User: The target is flagellin N-methylase from Pseudomonadota.

Target sequence: MRYLPTSEEIAEASERRNAFVAAIPAGVSRAEDDMPNVVRTMNVSARSRLQRIYQVADVLSRVREPFVACRKGCAACCHMNVSITSLEAERLAKASGRRSEALSTTVRHIPEEFSGTPCPFLDRKGVCSIYQDRPLACRKHASFFTTDIACRPPAMHQIEVPMLRFGGLDEAFFALSGEKWPIVSADIRDFFPKLCRR

Starting minibinder: SRRSRIRVGTGYRNGGYTDDEVRRELREFSEKYPDDEEFQEVLEEVEESFEEGSLSALAKLMDLGSEAAREALSFLLDVFFNNGFYFFR

The predicted pose of the binder on its target:
């Protein structure tokens, strides 16, 4: 198996990323752009507003499907750092029946720290057991390559690849998370260490 | 859309950033918007921040609302949510 993409493959991935952006319906792009305002003004629970962020993320993910290698059942991204907030950990605890660690402060990790370490919710068949409740990071994750080559060592550490940032989703998520100060962010394994032995 | 918050760029797939990567990206933002003095001031705060100060700087970027601030905020929120934020050495 080849370990690094060629420069031609990187250029083709860039073209696919650009094609995805061009394919986003104007209404979906506008919904993403308006998400910070929606989150600030909706008179419902934080959990319901998080769901609204996830709904828009999922619409974007559906538009993105023709342009990306990974979908449900692809586990490459489940073997890297997965940053979540305490609000997301609460959702995961409820969805899975597992107890979340109560963190009072953000925990920083170096980028390589969980390289090759499976997510605590990845089952033995390589399927995410909480797919419908995936954190925002997992919903945003995309590889515009035709395989998962860029999502595995060594490429994931050694080369820069075409990416997107969803500024509307991120700003909305920051605003929602900041309603309970301080904002606590950590790796999913900090909140759910049971599958990772100490 | 002309006012989309969706940004294209490059980065590593590992979900995190090294301090050198963050400094490089911040330098590139600074060079792209050299005449935006308010933006330059907030970028300096990001570089001087401990973790709690970094959250204040992110809030300031959100309040600025300029194109420069939106681009930098998009990147820095990604750093925060993946790394807990950039620390000065």
């Amino acid at each position: 198996m080849r370990y690094l993409p060629t420069s031609e493959e990187i250029a083709e991935a860039s073209e696919r990323r650009n094609a995805f952006v061009a394919a986003i319906p104007a209404g979906v792009s506008r919904a993403e752009d308006d998400m910070p305002n929606v989150v600030r003004t909706m008179n419902v629970s934080a959990r319901s507003r998080l769901q609204r962020i996830y709904q828009v993320a999922d619409v974007l993910s559906r538009v993105r499907e023709p342009f990306v290698a990974c979908r449900k059942g692809c586990a490459a991204c489940c073997h890297m750092n997965v940053s979540i907030t305490s609000l997301e950990a609460e959702r995961l605890a409820k969805a899975s029946g597992r107890r979340s660690e109560a963190l009072s402060t953000t925990v920083r990790h170096i980028p390589e720290e969980f390289s090759g370490t499976p997510c605590p919710f990845l089952d033995r068949k390589g399927v995410c057991s909480i797919y419908q409740d995936r954190p925002l990071a997992c919903r945003k994750h995309a590889s515009f390559f035709t395989t998962d080559i860029a999502c595995r060592p060594p490429a994931m550490h050694q080369i820069e690849v075409p990416m997107l940032r969803f500024g509307g989703l991120d700003e909305a998520f920051f605003a929602l998370s900041g309603e309970k100060w301080p904002i606590v962010s950590a790796d999913i394994r900090d909140f759910f260490p049971k599958l990772c032995r100490r | 859309s002309r006012r989309s918050r969706i940004r294209v760029g490059t980065g590593y797939r590992n979900g995190g950033y090294t301090d050198d990567e963050v400094r490089r990206e911040l330098r590139e933002f600074s060079e792209k918007y050299p005449d935006d003095e308010e933006f330059q001031e907030v970028l300096e705060e990001v570089e001087e921040s401990f973790e709690e100060g970094s959250l204040s700087a992110l809030a300031k970027l959100m309040d600025l609302g300029s194109e420069a601030a939106r681009e930098a905020l998009s990147f820095l929120l990604d750093v925060f949510f993946n790394n807990g934020f950039y620390f000065f050495r």

All structures and binding changes here are model predictions, not observations.

The first trial is Y12->K + N14->G, in a binder loop. Y12 lies along target H157 through E160, and N14 touches target M156. Does this hurt or help predicted binding?

Advisor: Neither. K12 only grazes that stretch and G14 brushes target M80 and N81, so the original contacts seem dispensable. The starting design remains the incumbent.

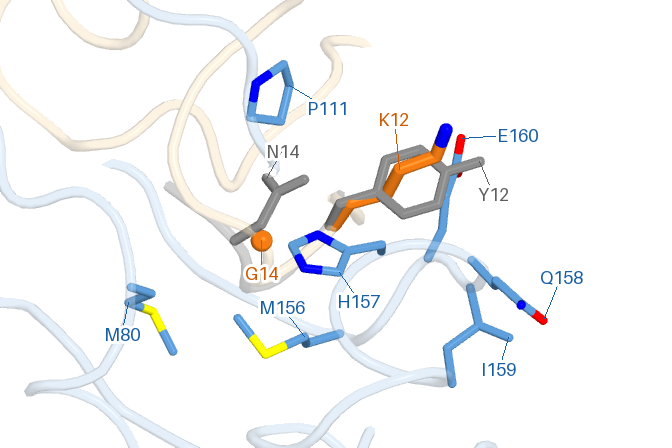
Y12->K + N14->G near target M156 through E160, with old side chains gray, new ones orange and target residues blue. In every panel, a dashed line is a polar contact in that particular model; the text follows the consensus of the predictions, so the two can differ.

User: Should E51->R, at a loop position with no steady target contact, bind worse than the incumbent?

Advisor: No, it is predicted to bind about the same. R51 finds no partner either, which probably explains why reversing the charge matters little.

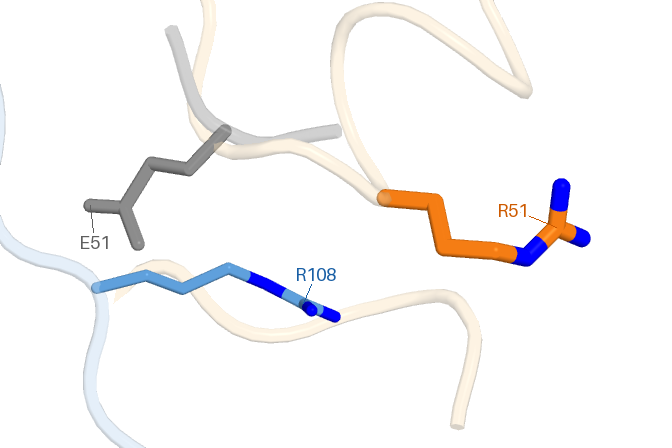
E51->R and target R108, with the old binder overlaid on the new pose.

User: Evaluate L58->F + F87->M. L58, in helix 3, rests against target F174, while loop residue F87 grazes target R108.

Advisor: A far worse binder in the model. Neither replacement holds a steady contact, the pose shifts, and binder D19 loses its salt bridge to target R108. Phenylalanine may be too bulky for leucine's place, though either mutation could be responsible.

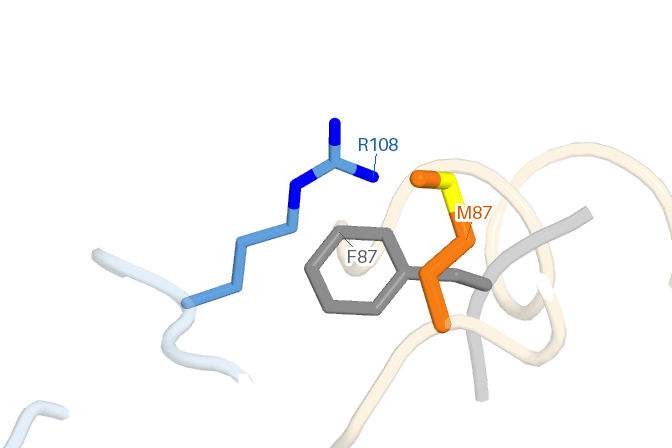
F87->M and target R108, with the old binder overlaid on the new pose.

User: Would Y12->P + R24->K mature predicted affinity? Y12 lines target H157 through E160, and R24, in helix 1, forms a salt bridge with that E160.

Advisor: No, predicted affinity stays flat. P12 just brushes target I159 and K24 loses the bridge, suggesting that neither original contact is essential.

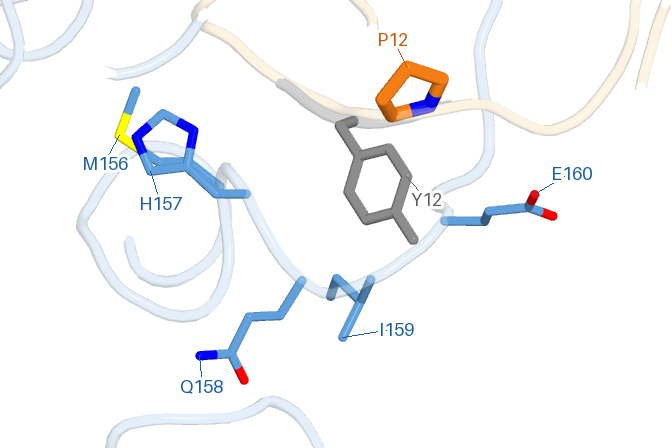
Y12->P beside target M156 through E160.

User: Does M62->H + F75->D hurt or help? M62, in helix 3, touches target E171 and F174; F75, in helix 4, leans on target R165.

Advisor: It hurts predicted binding. H62 hydrogen-bonds to target R40 and touches A175 instead, D75 has no steady partner, and the pose shifts. Polar replacements may weaken the helices' hydrophobic face, but their effects cannot be separated.

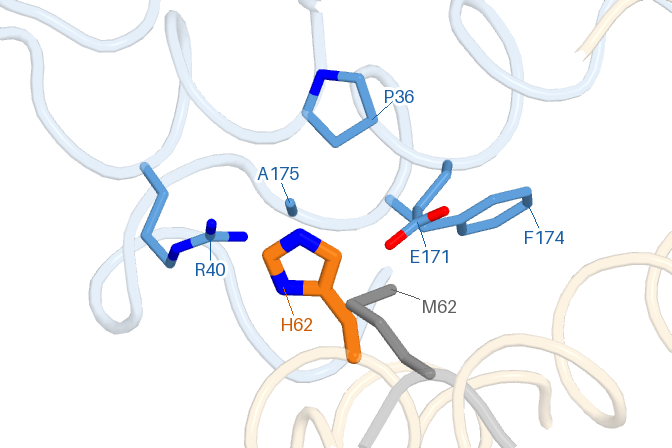
M62->H among target R40, E171, F174 and A175.

User: Should G11->A + G84->V bind worse than the incumbent? Strand residue G11 pairs backbones with target V161, and loop residue G84 has no steady contact.

Advisor: No, the prediction is about the same. A11 keeps the pairing and reaches target M163, while V84 grazes target H109. The strand apparently has room for a methyl group.

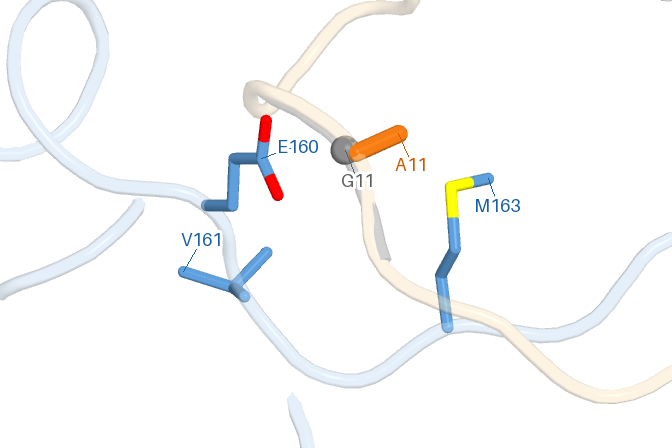
G11->A beside target E160, V161 and M163.

User: Evaluate D19->E + F75->I. D19, in helix 1, makes a salt bridge with target R108, and F75 meets target R165.

Advisor: Equivalent, as modelled. E19 loses the bridge and I75 only skims R165, so neither the bridge nor the aromatic ring looks necessary.

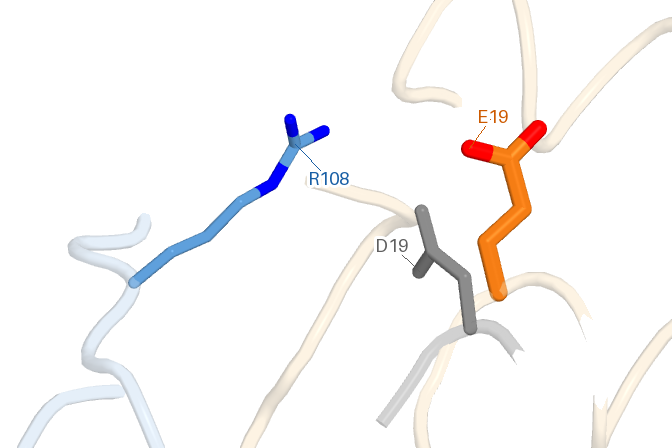
D19->E and target R108.

User: Would S1->T + R7->K mature predicted affinity? Terminal S1 has no steady contact; strand residue R7 pairs backbones with target R165.

Advisor: No, computed affinity holds level. T1 stays free and K7 keeps the backbone hydrogen bond, which presumably needs no particular side chain.

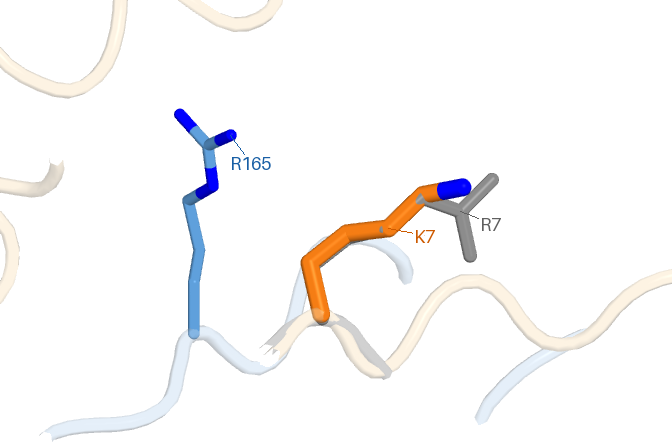
R7->K beside target R165.

User: Does T10->F + L77->G hurt or help? Strand residue T10 hydrogen-bonds to target E160 and touches V161. L77, in helix 4, sits against target D170 and F174.

Advisor: It is predicted to hurt. F10 lies against target E160 through P162 without the hydrogen bond, G77 hardly reaches its old partners, and the pose shifts. Glycine removes hydrophobic bulk and tends to destabilize helices, but the lost hydrogen bond may also matter.

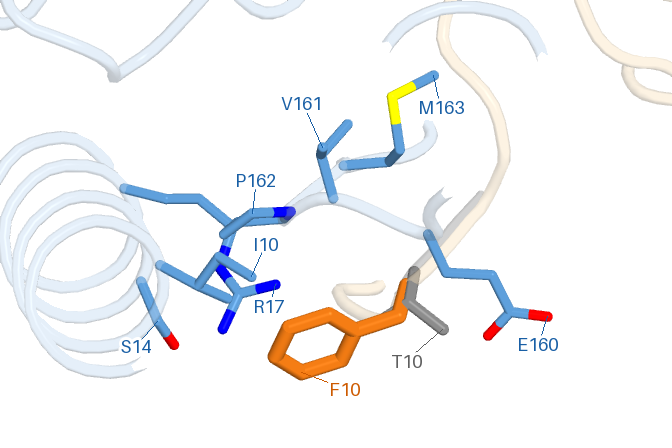
T10->F near target R17 and E160 through M163.

User: Should G84->S, at that loop position without a steady partner, bind worse than the incumbent?

Advisor: Yes, worse in the prediction. S84 grazes target V82, and binder L55 loses touch with target W181. The contacts offer no clear explanation, especially as valine was tolerated here alongside G11->A.

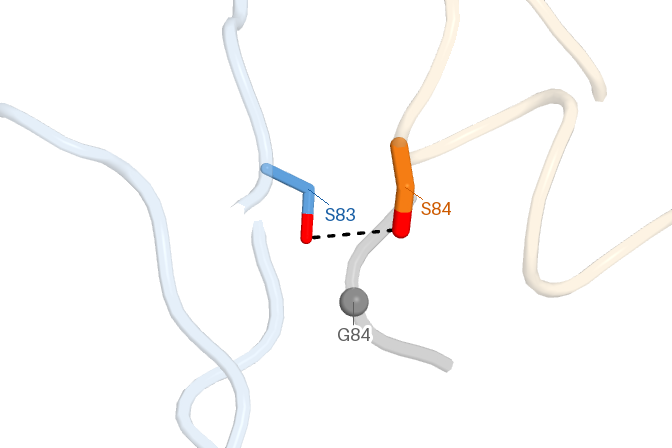
G84->S and target S83, with the old binder overlaid on the new pose.

User: Evaluate R13->H + N83->A. Loop residue R13 hydrogen-bonds to the backbone of target A142 and touches C151, M156 and M163. N83, in helix 4, has no steady contact.

Advisor: Predicted to be equivalent. H13 hydrogen-bonds to target S143 and nestles among H141, A150, C151 and V161, plausibly replacing what arginine supplied. A83 stays uninvolved.

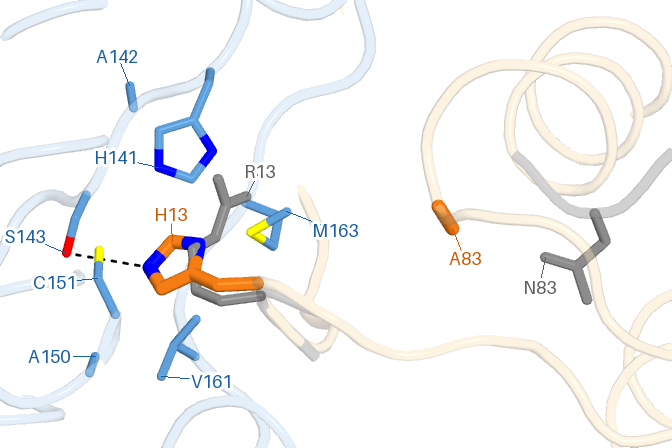
R13->H + N83->A, with target H141 through S143, A150 and C151.

User: Would L55->Q mature predicted affinity? L55, in helix 3, rests on target W181 and I183.

Advisor: Yes, predicted affinity improves, and this becomes the incumbent. Q55 keeps both contacts and adds a hydrogen bond to the backbone of target I183. Glutamine likely suits this spot because its methylenes cover the hydrophobic surface while its amide meets a polar backbone group.

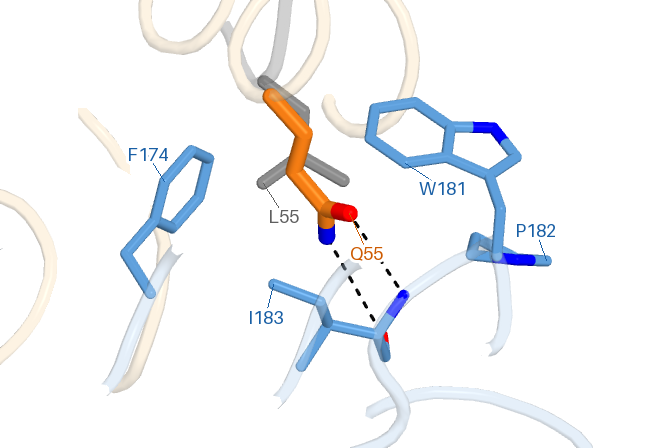
L55->Q near target F174 and W181 through I183.

User: With Q55 in place, does R5->Q + L73->I hurt or help? Loop residue R5 forms salt bridges with target D33 and E171 and a backbone bond with G167. L73, in helix 4, also touches that E171.

Advisor: It hurts predicted binding badly. Q5 keeps the backbone bond to G167 but loses both bridges, and I73 has no steady contact. Removing a positive charge between two acids is a likely cause, though L73->I may contribute.

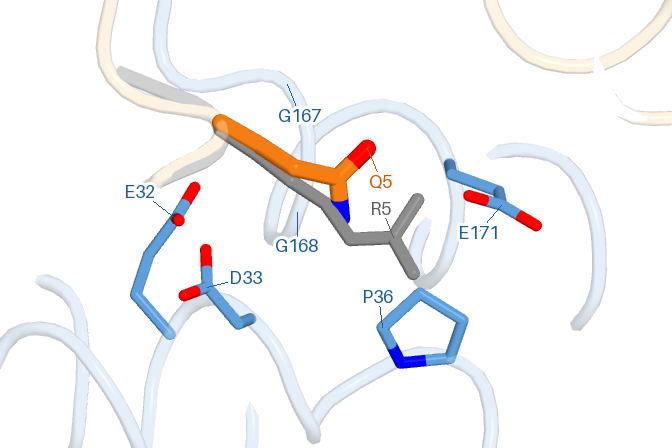
R5->Q among target D33, G167, G168 and E171.

User: Should G16->A bind worse than the incumbent? This loop glycine just brushes target P111.

Advisor: No, it is expected to bind about the same. A16 sits more firmly against P111, but the added contact is probably too small to matter.

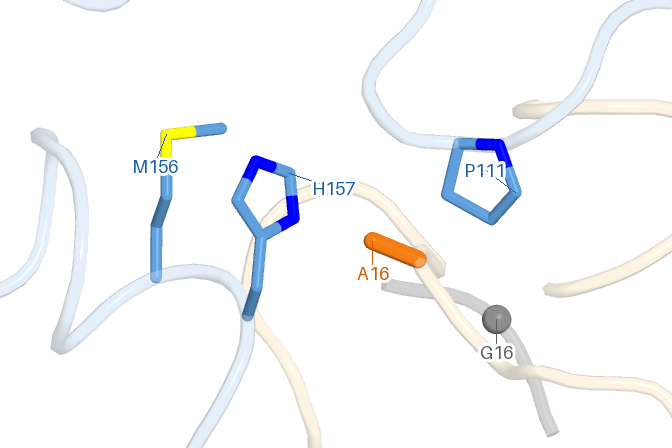
G16->A near target P111, M156 and H157.

User: Evaluate F88->D. The backbone of this loop residue hydrogen-bonds to target R108.

Advisor: Equivalent in the model. D88 has no steady contact, but binder D19 regains the R108 salt bridge that the incumbent lacks, perhaps compensating.

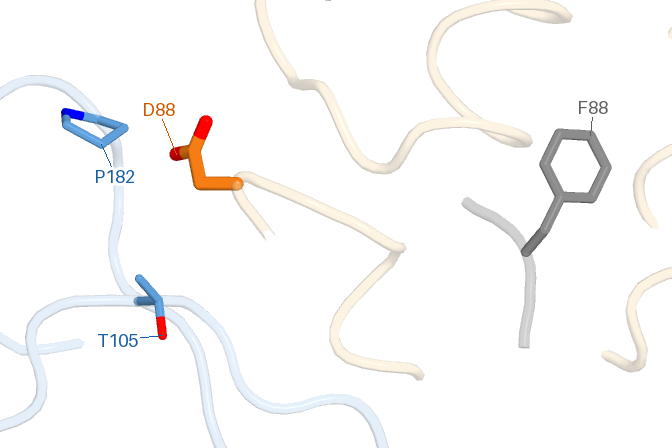
F88->D with target T105 and P182, the old binder overlaid on the new pose.

User: Would Y12->R + Y86->F mature predicted affinity? Y12 lies along target H157 through E160, and loop residue Y86 touches target T106 and R108.

Advisor: Yes, predicted affinity rises, making this the incumbent. R12 touches only H157 and F86 has no steady partner. Binder F85 takes over T106 and R108, and the backbone of binder F87 hydrogen-bonds to R108. That rearrangement may explain the gain, but neither mutation is tested alone.

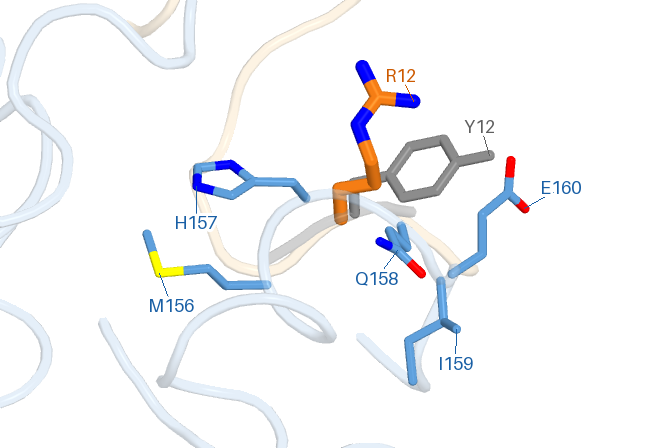
Y12->R beside target M156 through E160.

User: Which design is best overall, and what does this target want?

Advisor: The best carries L55->Q + Y12->R + Y86->F and is predicted to bind far better than the start, with a confidently modelled interface.

Final sequence: SRRSRIRVGTGRRNGGYTDDEVRRELREFSEKYPDDEEFQEVLEEVEESFEEGSQSALAKLMDLGSEAAREALSFLLDVFFNNGFFFFR

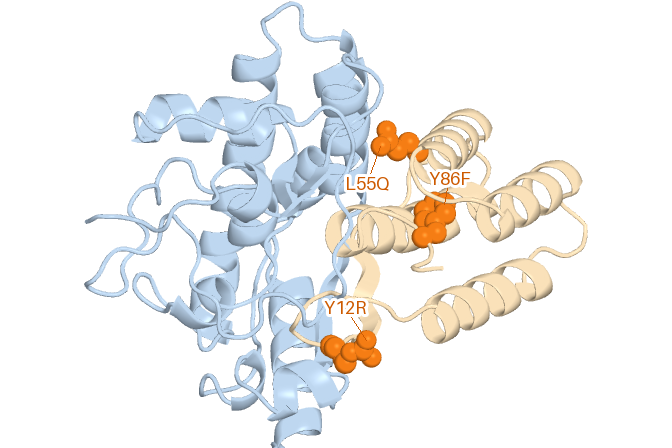
The final complex, with the target pale blue, the binder pale orange and changed side chains as orange spheres.

The predictions favor a binder strand, positions 7 to 11, paired with target V161, M163 and R165, preceded by a positive side chain at 5 between target D33 and E171. They favor aliphatic residues at binder 58, 62 and 77 around target F174, joined by F80 and F81, which no trial varies. Binder 55 prefers glutamine, able to lie against target W181 and bond to the I183 backbone. The binder's aromatic tail lies against target R108, while positions 12, 13 and 19 tolerate substitution.

The predictions argue against serine at binder 84. They also suggest avoiding a neutral residue at 5, or a bulky ring, polar residue or glycine at 58, 62 and 77 respectively, although these warnings all come from paired mutations.